Changing a nanobody's interface with adenosylcobinamide kinase

The nanobody covered a patch of helices and loops on adenosylcobinamide kinase from Bacillota, where charged and polar side chains lay among hydrophobic ones. All structures were computer models, and the effects on binding are predictions that no experiment has checked.

Target sequence: MVLIIGGAYQGKTEAALEIAGKEPDRVMNRVHEWIRGRMEAGADQDEIRDELFAIAEHRKDMIFVADEIGCGIVPVDAFERKYRETAGRILCDLAKQADEVYRVVAGIPGKIKG

Starting nanobody sequence: QVQLQESGGGLVQPGGSLRLSCAASGTIIDPIGMGWYRQAPGKERELVASIMWDGETYYAESVEGRFTISRDNVKNTLYLQMNSLKPEDTAMYYCRDSVKGSWGQGTQVTVSS

This is the structural model for those sequences.
Amino acid sequence: MVLIIGGAYQGKTEAALEIAGKEPDRVMNRVHEWIRGRMEAGADQDEIRDELFAIAEHRKDMIFVADEIGCGIVPVDAFERKYRETAGRILCDLAKQADEVYRVVAGIPGKIKG
Amino acid sequence: QVQLQESGGGLVQPGGSLRLSCAASGTIIDPIGMGWYRQAPGKERELVASIMWDGETYYAESVEGRFTISRDNVKNTLYLQMNSLKPEDTAMYYCRDSVKGSWGQGTQVTVSS
């Protein structure tokens, strides 16, 4: 699968759609927010990671899009600290499994793996 | 295994409207994403519209502004509202689950004077 990362509002979804071409249903956007929603529903890191890996195993040409989490000020709220850690660890696991990884800065994708 | 069933097709005059529905039977459809595809006689199946897990939508250029995809997660139903229909919209319309790749059986849309 392909992983696309970068800061918020950097044009990651647009880059993913260019890679997807005529198959925009390959794109799972905002995976970092999907992770947050799963955590709010009581899922732990291993459950969330296994769900994303199962998606990638079932559809091997998936394109995952996520904001980079963990830059900036450490949150005061305990949930936000756990989210930052959980999302960061899961995205690292995705990047290790991915065939290609792109980082998008100011609308410009740069391949960093693959 | 999820079985997808399309409905709402039919014969309509140019400029008319139809609303397609796609209902799941059996196991709940994977919530990650869904889409509508169409295939005209002698042509390849093409994407018409898709909706992502967070509600973000994408449309083929040929239907943008005329068609609207939507999803009712309570009813587990995908919709395609088709307005300002043209003869070139004539095709068999299919819904598809984006992760599992499941297809419906199709519903015919025919736009003719």

Residues are numbered sequentially along each chain, not by an antibody scheme. At the start, the binder's CDR1 touched the target's Met28 and Ile55, CDR2 lay against Leu17 and the stretch from Val27 to Trp34, and CDR3 reached Asp25, Ile55, His58 and Arg59. The framework met the target's Pro24 and Asp25. Each trial mutated the best design so far and was compared with it.

Trial 1. S98N and G101L changed CDR3, where Ser98 packed against the target's Asp25 and made a backbone hydrogen bond to Arg59, while Gly101 had no steady contact. The pair was expected to help, and both were kept. Asn98 preserved the serine's contacts, Leu101 rested against the target's Arg59, and the binder's Lys100 gained a hydrogen bond to His58. Some CDR2 contacts with the target's Asn29 faded. Leucine may have supplied a nonpolar partner for arginine's hydrocarbon stem, but neither mutation was tested alone.

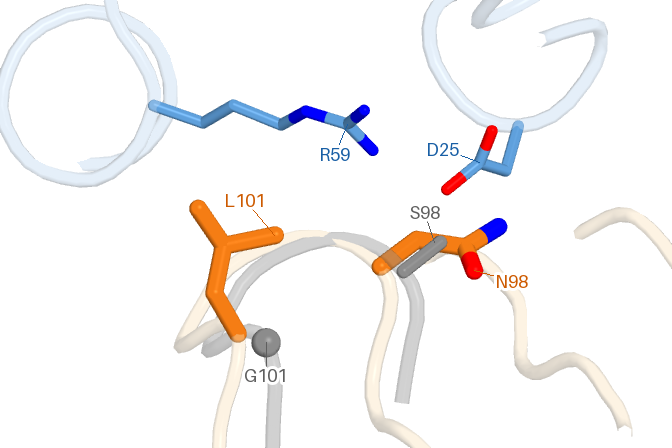
S98N and G101L near the target's Asp25 and Arg59, with old side chains gray, new ones orange and target residues blue. Here and below, any dashes link polar atoms that lie close in one sampled model; the text follows the consensus of the predictions, so the two can differ.

Trial 2. E56D shortened an acidic CDR2 residue that now only grazed the target's Asn29. No appreciable change in binding was expected, so Glu56 stayed. Asp56 did form a hydrogen bond to Asn29, perhaps one worth little more than the bonds to water it replaced.

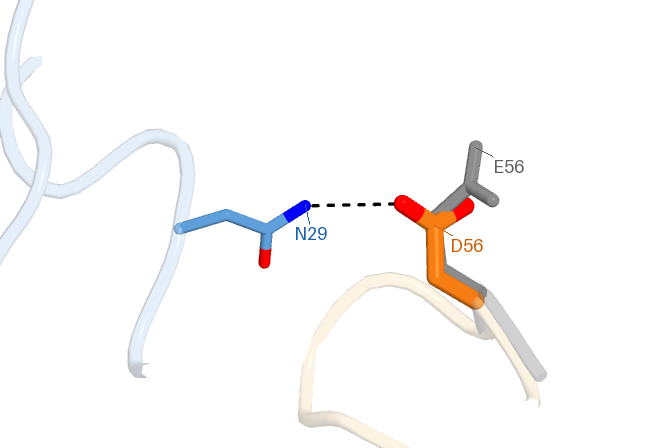
E56D beside the target's Asn29.

Trial 3. I32L altered a CDR1 residue lying against the target's Met28, Trp34 and Ile55. With it came R96Y, at a CDR3 arginine that formed a salt bridge with the target's Asp25 but sat near the like charge of Arg59. Together they were expected to hurt and were dropped. Leu32 lost Trp34, Tyr96 found no steady partner, and the binder's Asn98 and Lys100 lost their hydrogen bonds to the target. Giving up the salt bridge may have outweighed any relief from repulsion, although the leucine could share the blame.

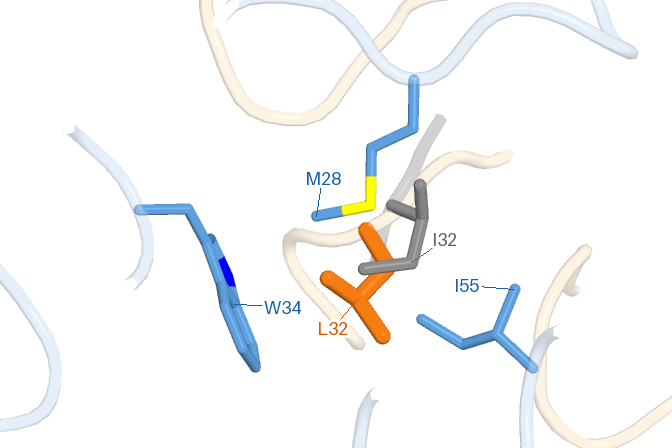
I32L with the target's Met28, Trp34 and Ile55.

Trial 4. E56V replaced the glutamate at the fringe of the target's Asn29, and L101F replaced the leucine against the target's Arg59. The models suggested this would hurt, and neither was retained. Both new residues made much the same contacts as the old, but the binder's Lys100 lost its hydrogen bond to His58. The bulkier ring may have disturbed CDR3, though the contacts did not identify a clear cause.

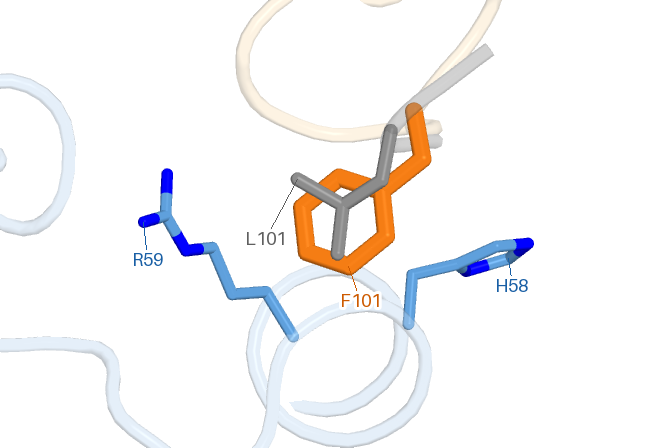
L101F near the target's His58 and Arg59.

Trial 5. W53F changed the CDR2 tryptophan that packed against the target's Met28, Arg30, Glu33 and Trp34 and hydrogen-bonded to the backbone of Asn29. This was expected to hurt badly, so tryptophan remained. The variant could not be placed reliably on the target. Phenylalanine has a smaller ring system and lacks the indole NH, so it probably could replace neither the broad packing nor the hydrogen bond.

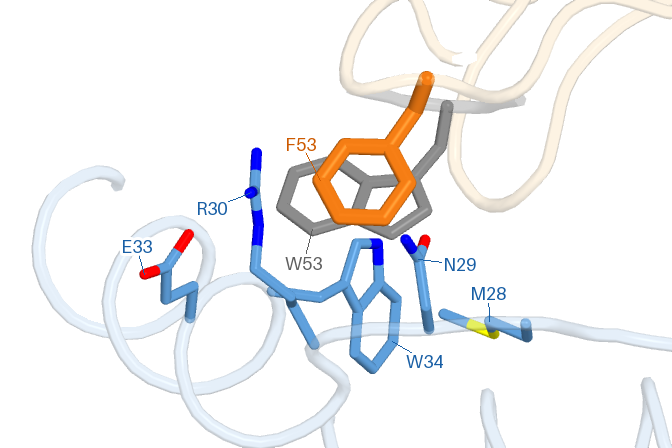
W53F with the target's Met28, Asn29, Arg30, Glu33 and Trp34.

Trial 6. M52D, at a CDR2 methionine then touching the target's Pro24, was combined with W53F at the neighboring tryptophan and its contacts from Met28 to Trp34. The pair was expected to hurt severely and was discarded. Again no dependable binding arrangement emerged. Since W53F had done this alone, the effect of the aspartate remained unknown.

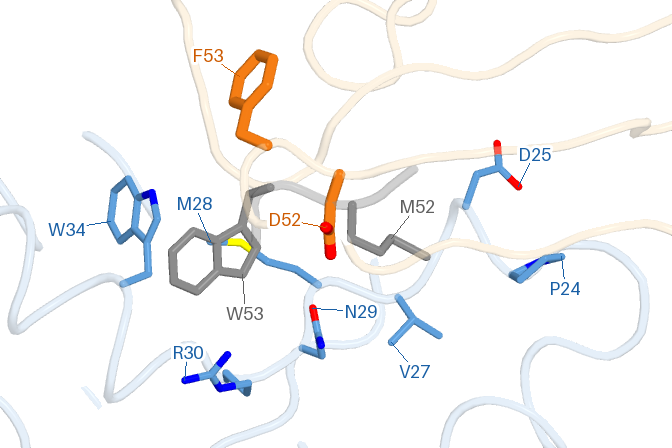
M52D and W53F overlaid on the earlier design's pose, near the target's Pro24, Val27, Asn29 and Trp34.

Trial 7. K100Y put an aromatic ring in CDR3, where lysine both packed against the target's His58 and hydrogen-bonded to it. The mutation was expected to help and was carried forward. Tyr100 kept the packing without the hydrogen bond. A flat, relatively rigid ring plausibly suited the histidine better than a flexible, charged chain did.

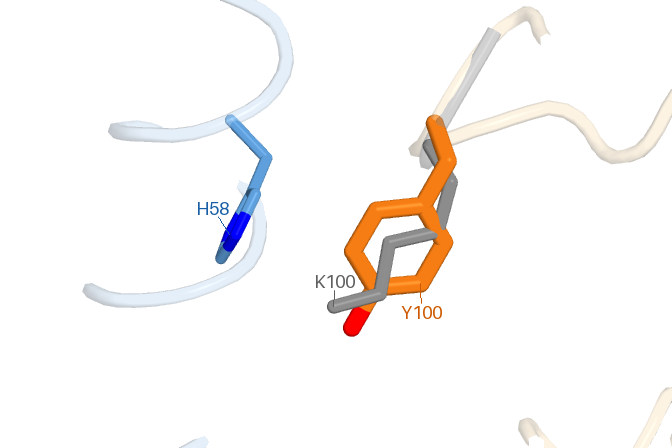
K100Y beside the target's His58.

Trial 8. S50N enlarged a CDR2 residue that barely reached the target's Pro24 and Asp25. Expected to help, it joined the best design so far. Asn50 packed against Asp25, and the binder's Asp54 gained a hydrogen bond to the target's Asn29. The longer side chain probably filled a small gap while remaining polar enough to sit beside a carboxylate.

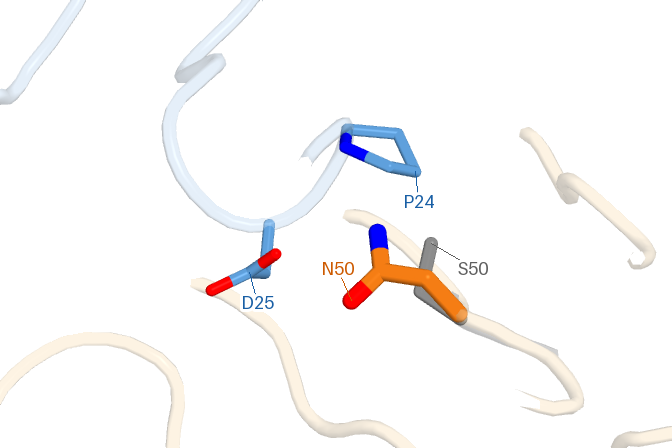
S50N with the target's Pro24 and Asp25.

Trial 9. Y58S removed a CDR2 ring resting on the target's Pro24, while L101Y replaced the CDR3 leucine against the target's Arg59. The combination was expected to hurt greatly and was set aside. Ser58 still touched Pro24, and Tyr101 even added a hydrogen bond to Arg59, so the contacts offered little explanation. Serine may have covered the proline less well, or a ring may have fitted poorly at 101, as was also possible in trial 4.

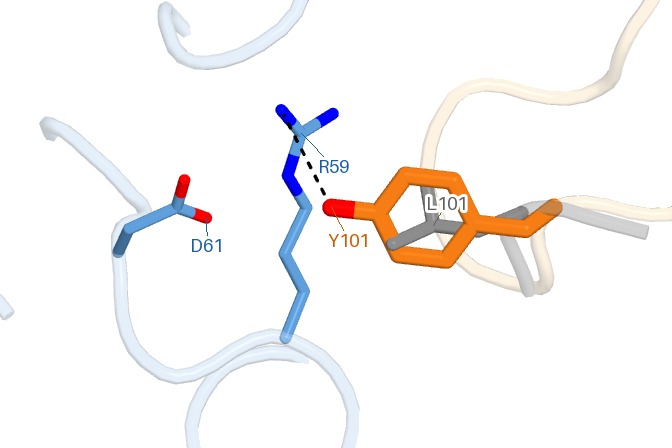
L101Y near the target's Arg59 and Asp61.

Trial 10. M52H and V99Y introduced rings at two sites: Met52 in CDR2, now against the target's Val27 and Asn29, and Val99 in CDR3, against Ile55 and His58. The prediction was that they would hurt considerably, and both were rejected. His52 added contact with Pro24 and a hydrogen bond to the backbone of Val27, and Tyr99 added a backbone hydrogen bond to His58. However, the binder's Tyr100 lost His58. Crowding between adjacent tyrosines was one possible cause, and a poorly accommodated histidine at 52 was another.

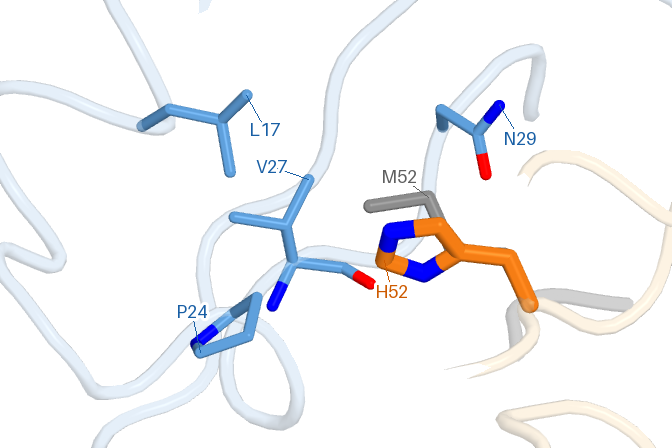
M52H among the target's Leu17, Pro24, Val27 and Asn29.

Trial 11. N98R replaced the CDR3 asparagine that touched the target's Asp25 and bonded through its backbone to Arg59. It was expected to hurt substantially, so Asn98 stayed. Arg98 kept those contacts, reached the target's Met28 and hydrogen-bonded to the backbone of Val27, but formed no salt bridge with Asp25. Placing a large positive group near the target's Arg59 and the binder's Arg96 may have cost more than the added contacts returned.

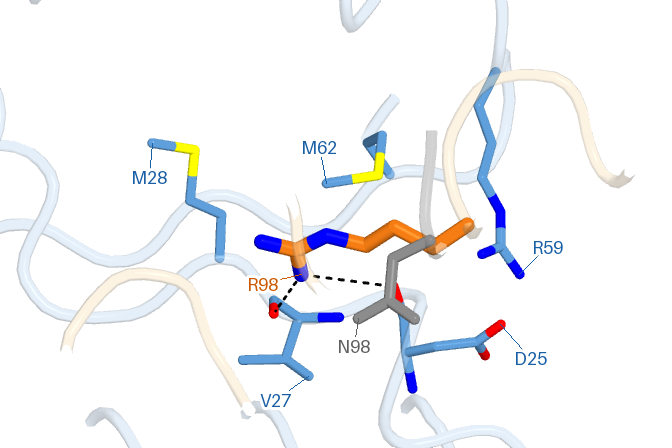
N98R with the target's Asp25, Val27, Met28, Arg59 and Met62.

Trial 12. Y58G and V99A trimmed the CDR2 tyrosine on the target's Pro24 and the CDR3 valine on the target's Ile55 and His58. These mutations were expected to hurt markedly and went no further. Gly58 had no steady contact, and Ala99 retained only Ile55. Lost packing was the likely reason, although its division between the two sites was unresolved.

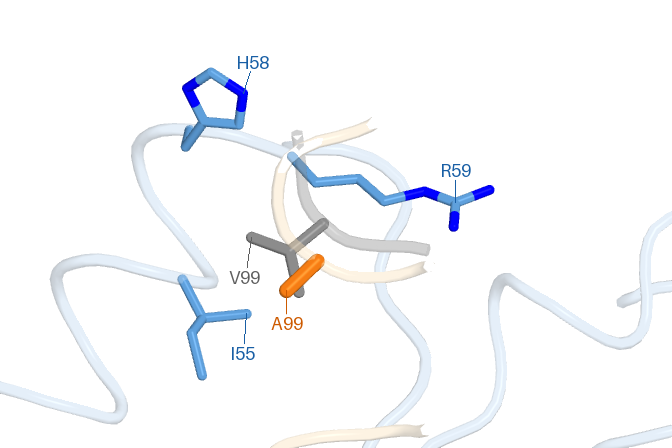
V99A near the target's Ile55, His58 and Arg59.

Trial 13. W53F returned, this time with Y58I. In CDR2, Trp53 was bonded to the backbone of the target's Asn29 and lay against Arg30, Glu33 and Trp34, while Tyr58 touched Pro24. The pair was expected to hurt and was not adopted. Phe53 kept only Glu33 and Trp34, whereas Ile58 touched both Pro24 and Leu17. The lost tryptophan contacts probably mattered again. The setback was smaller than in trial 5, but the parent design had changed, so isoleucine could not be credited.

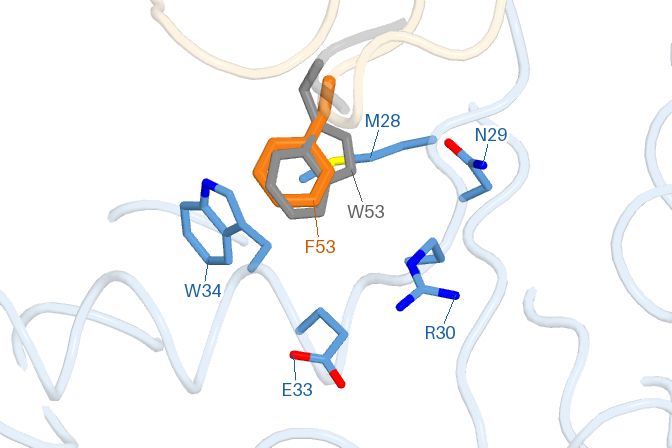
W53F beside the target's Met28, Asn29, Arg30, Glu33 and Trp34.

Trial 14. W53L put an aliphatic side chain in place of the same tryptophan, with its bond to the target's Asn29 and its packing on Arg30, Glu33 and Trp34. It was expected to hurt a great deal and was dropped. Leu53 touched only Trp34. As with phenylalanine, hydrophobicity alone appeared insufficient without the indole's breadth and hydrogen-bond donor.

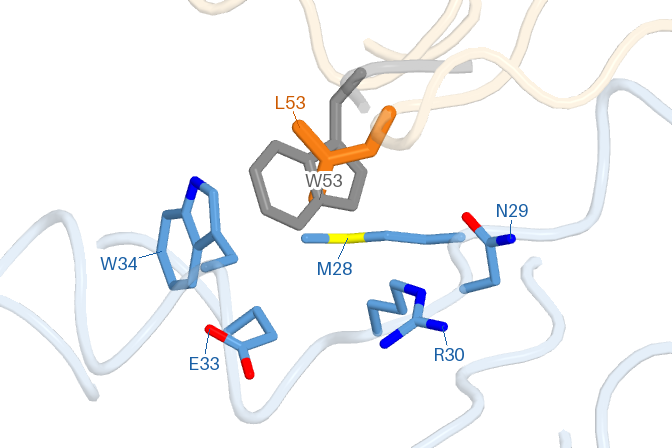
W53L with the target's Met28, Asn29, Arg30, Glu33 and Trp34.

Trial 15. D30I exchanged a CDR1 aspartate, which had no steady target contact, for a hydrophobic residue. It was expected neither to help nor to hurt, and the best design so far stood. Ile30 also found no partner, suggesting that this side chain contributed little to the interface.

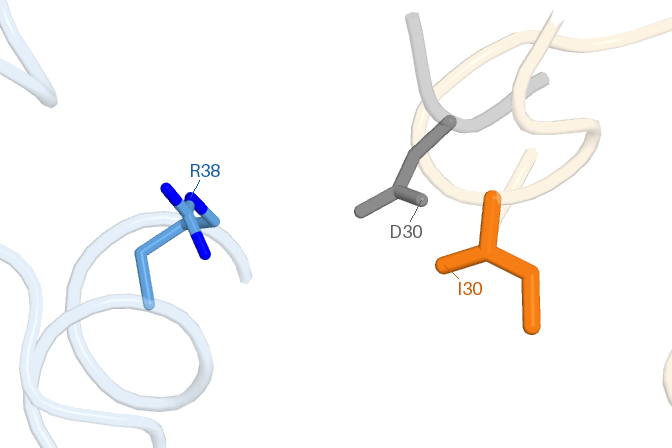
D30I and the target's Arg38.

Trial 16. D30S and P31L changed adjacent CDR1 residues, neither in steady contact with the target. The pair was expected to help, and both were kept. Ser30 remained free, while Leu31 made a backbone hydrogen bond to the target's Trp34. Meanwhile the binder's Ile32 lost Met28 and Ile55, and Val99 lost His58. Removing proline's backbone constraint may have let the loop settle differently, but the two mutations were not separated.

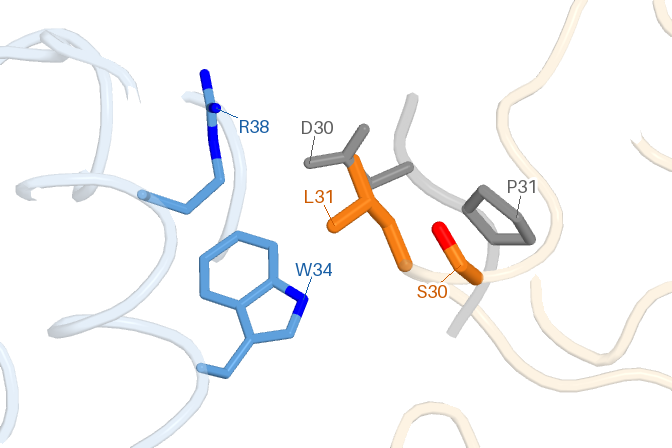
D30S and P31L near the target's Trp34 and Arg38, with the earlier binder superimposed on the variant's pose.

The best design overall carried D30S, P31L, S50N, S98N, K100Y and G101L. It was predicted to bind far better than the starting nanobody, and its interface was modeled with confidence.

Final nanobody sequence: QVQLQESGGGLVQPGGSLRLSCAASGTIISLIGMGWYRQAPGKERELVANIMWDGETYYAESVEGRFTISRDNVKNTLYLQMNSLKPEDTAMYYCRDNVYLSWGQGTQVTVSS

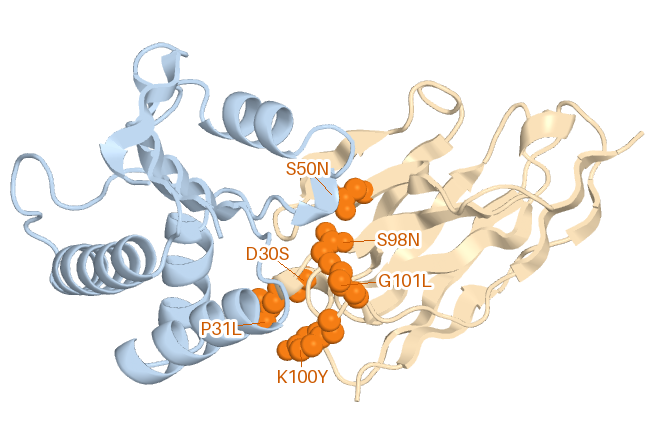
The final complex, with the target pale blue, the binder pale orange and the side chains that differ from the start as orange spheres.

Against this target, the predictions favored an interface built on CDR2 and CDR3. The clearest preference was for tryptophan at binder position 53, spanning the target's Met28, Arg30, Glu33 and Trp34 and bonding to the Asn29 backbone. Single mutations also supported a modest polar side chain, asparagine, at 50 beside the target's Pro24 and Asp25, and an aromatic tyrosine at 100 against His58. The binder's Asp54, never varied, supplied a salt bridge to the target's Arg30.

With less certainty, because the evidence came from paired mutations, the models favored Arg96 opposite the target's Asp25, a compact polar residue at 98, and Met52, Tyr58, Val99 and Leu101 for packing on Val27, Pro24, Ile55 and Arg59, respectively. They also favored Ser30 with Leu31, whose backbone reached the target's Trp34. They argued against shrinking Trp53 or placing arginine at 98, and more tentatively against very small residues at 58 or rings at 99 and 101. Extra contacts alone were no assurance of better predicted binding.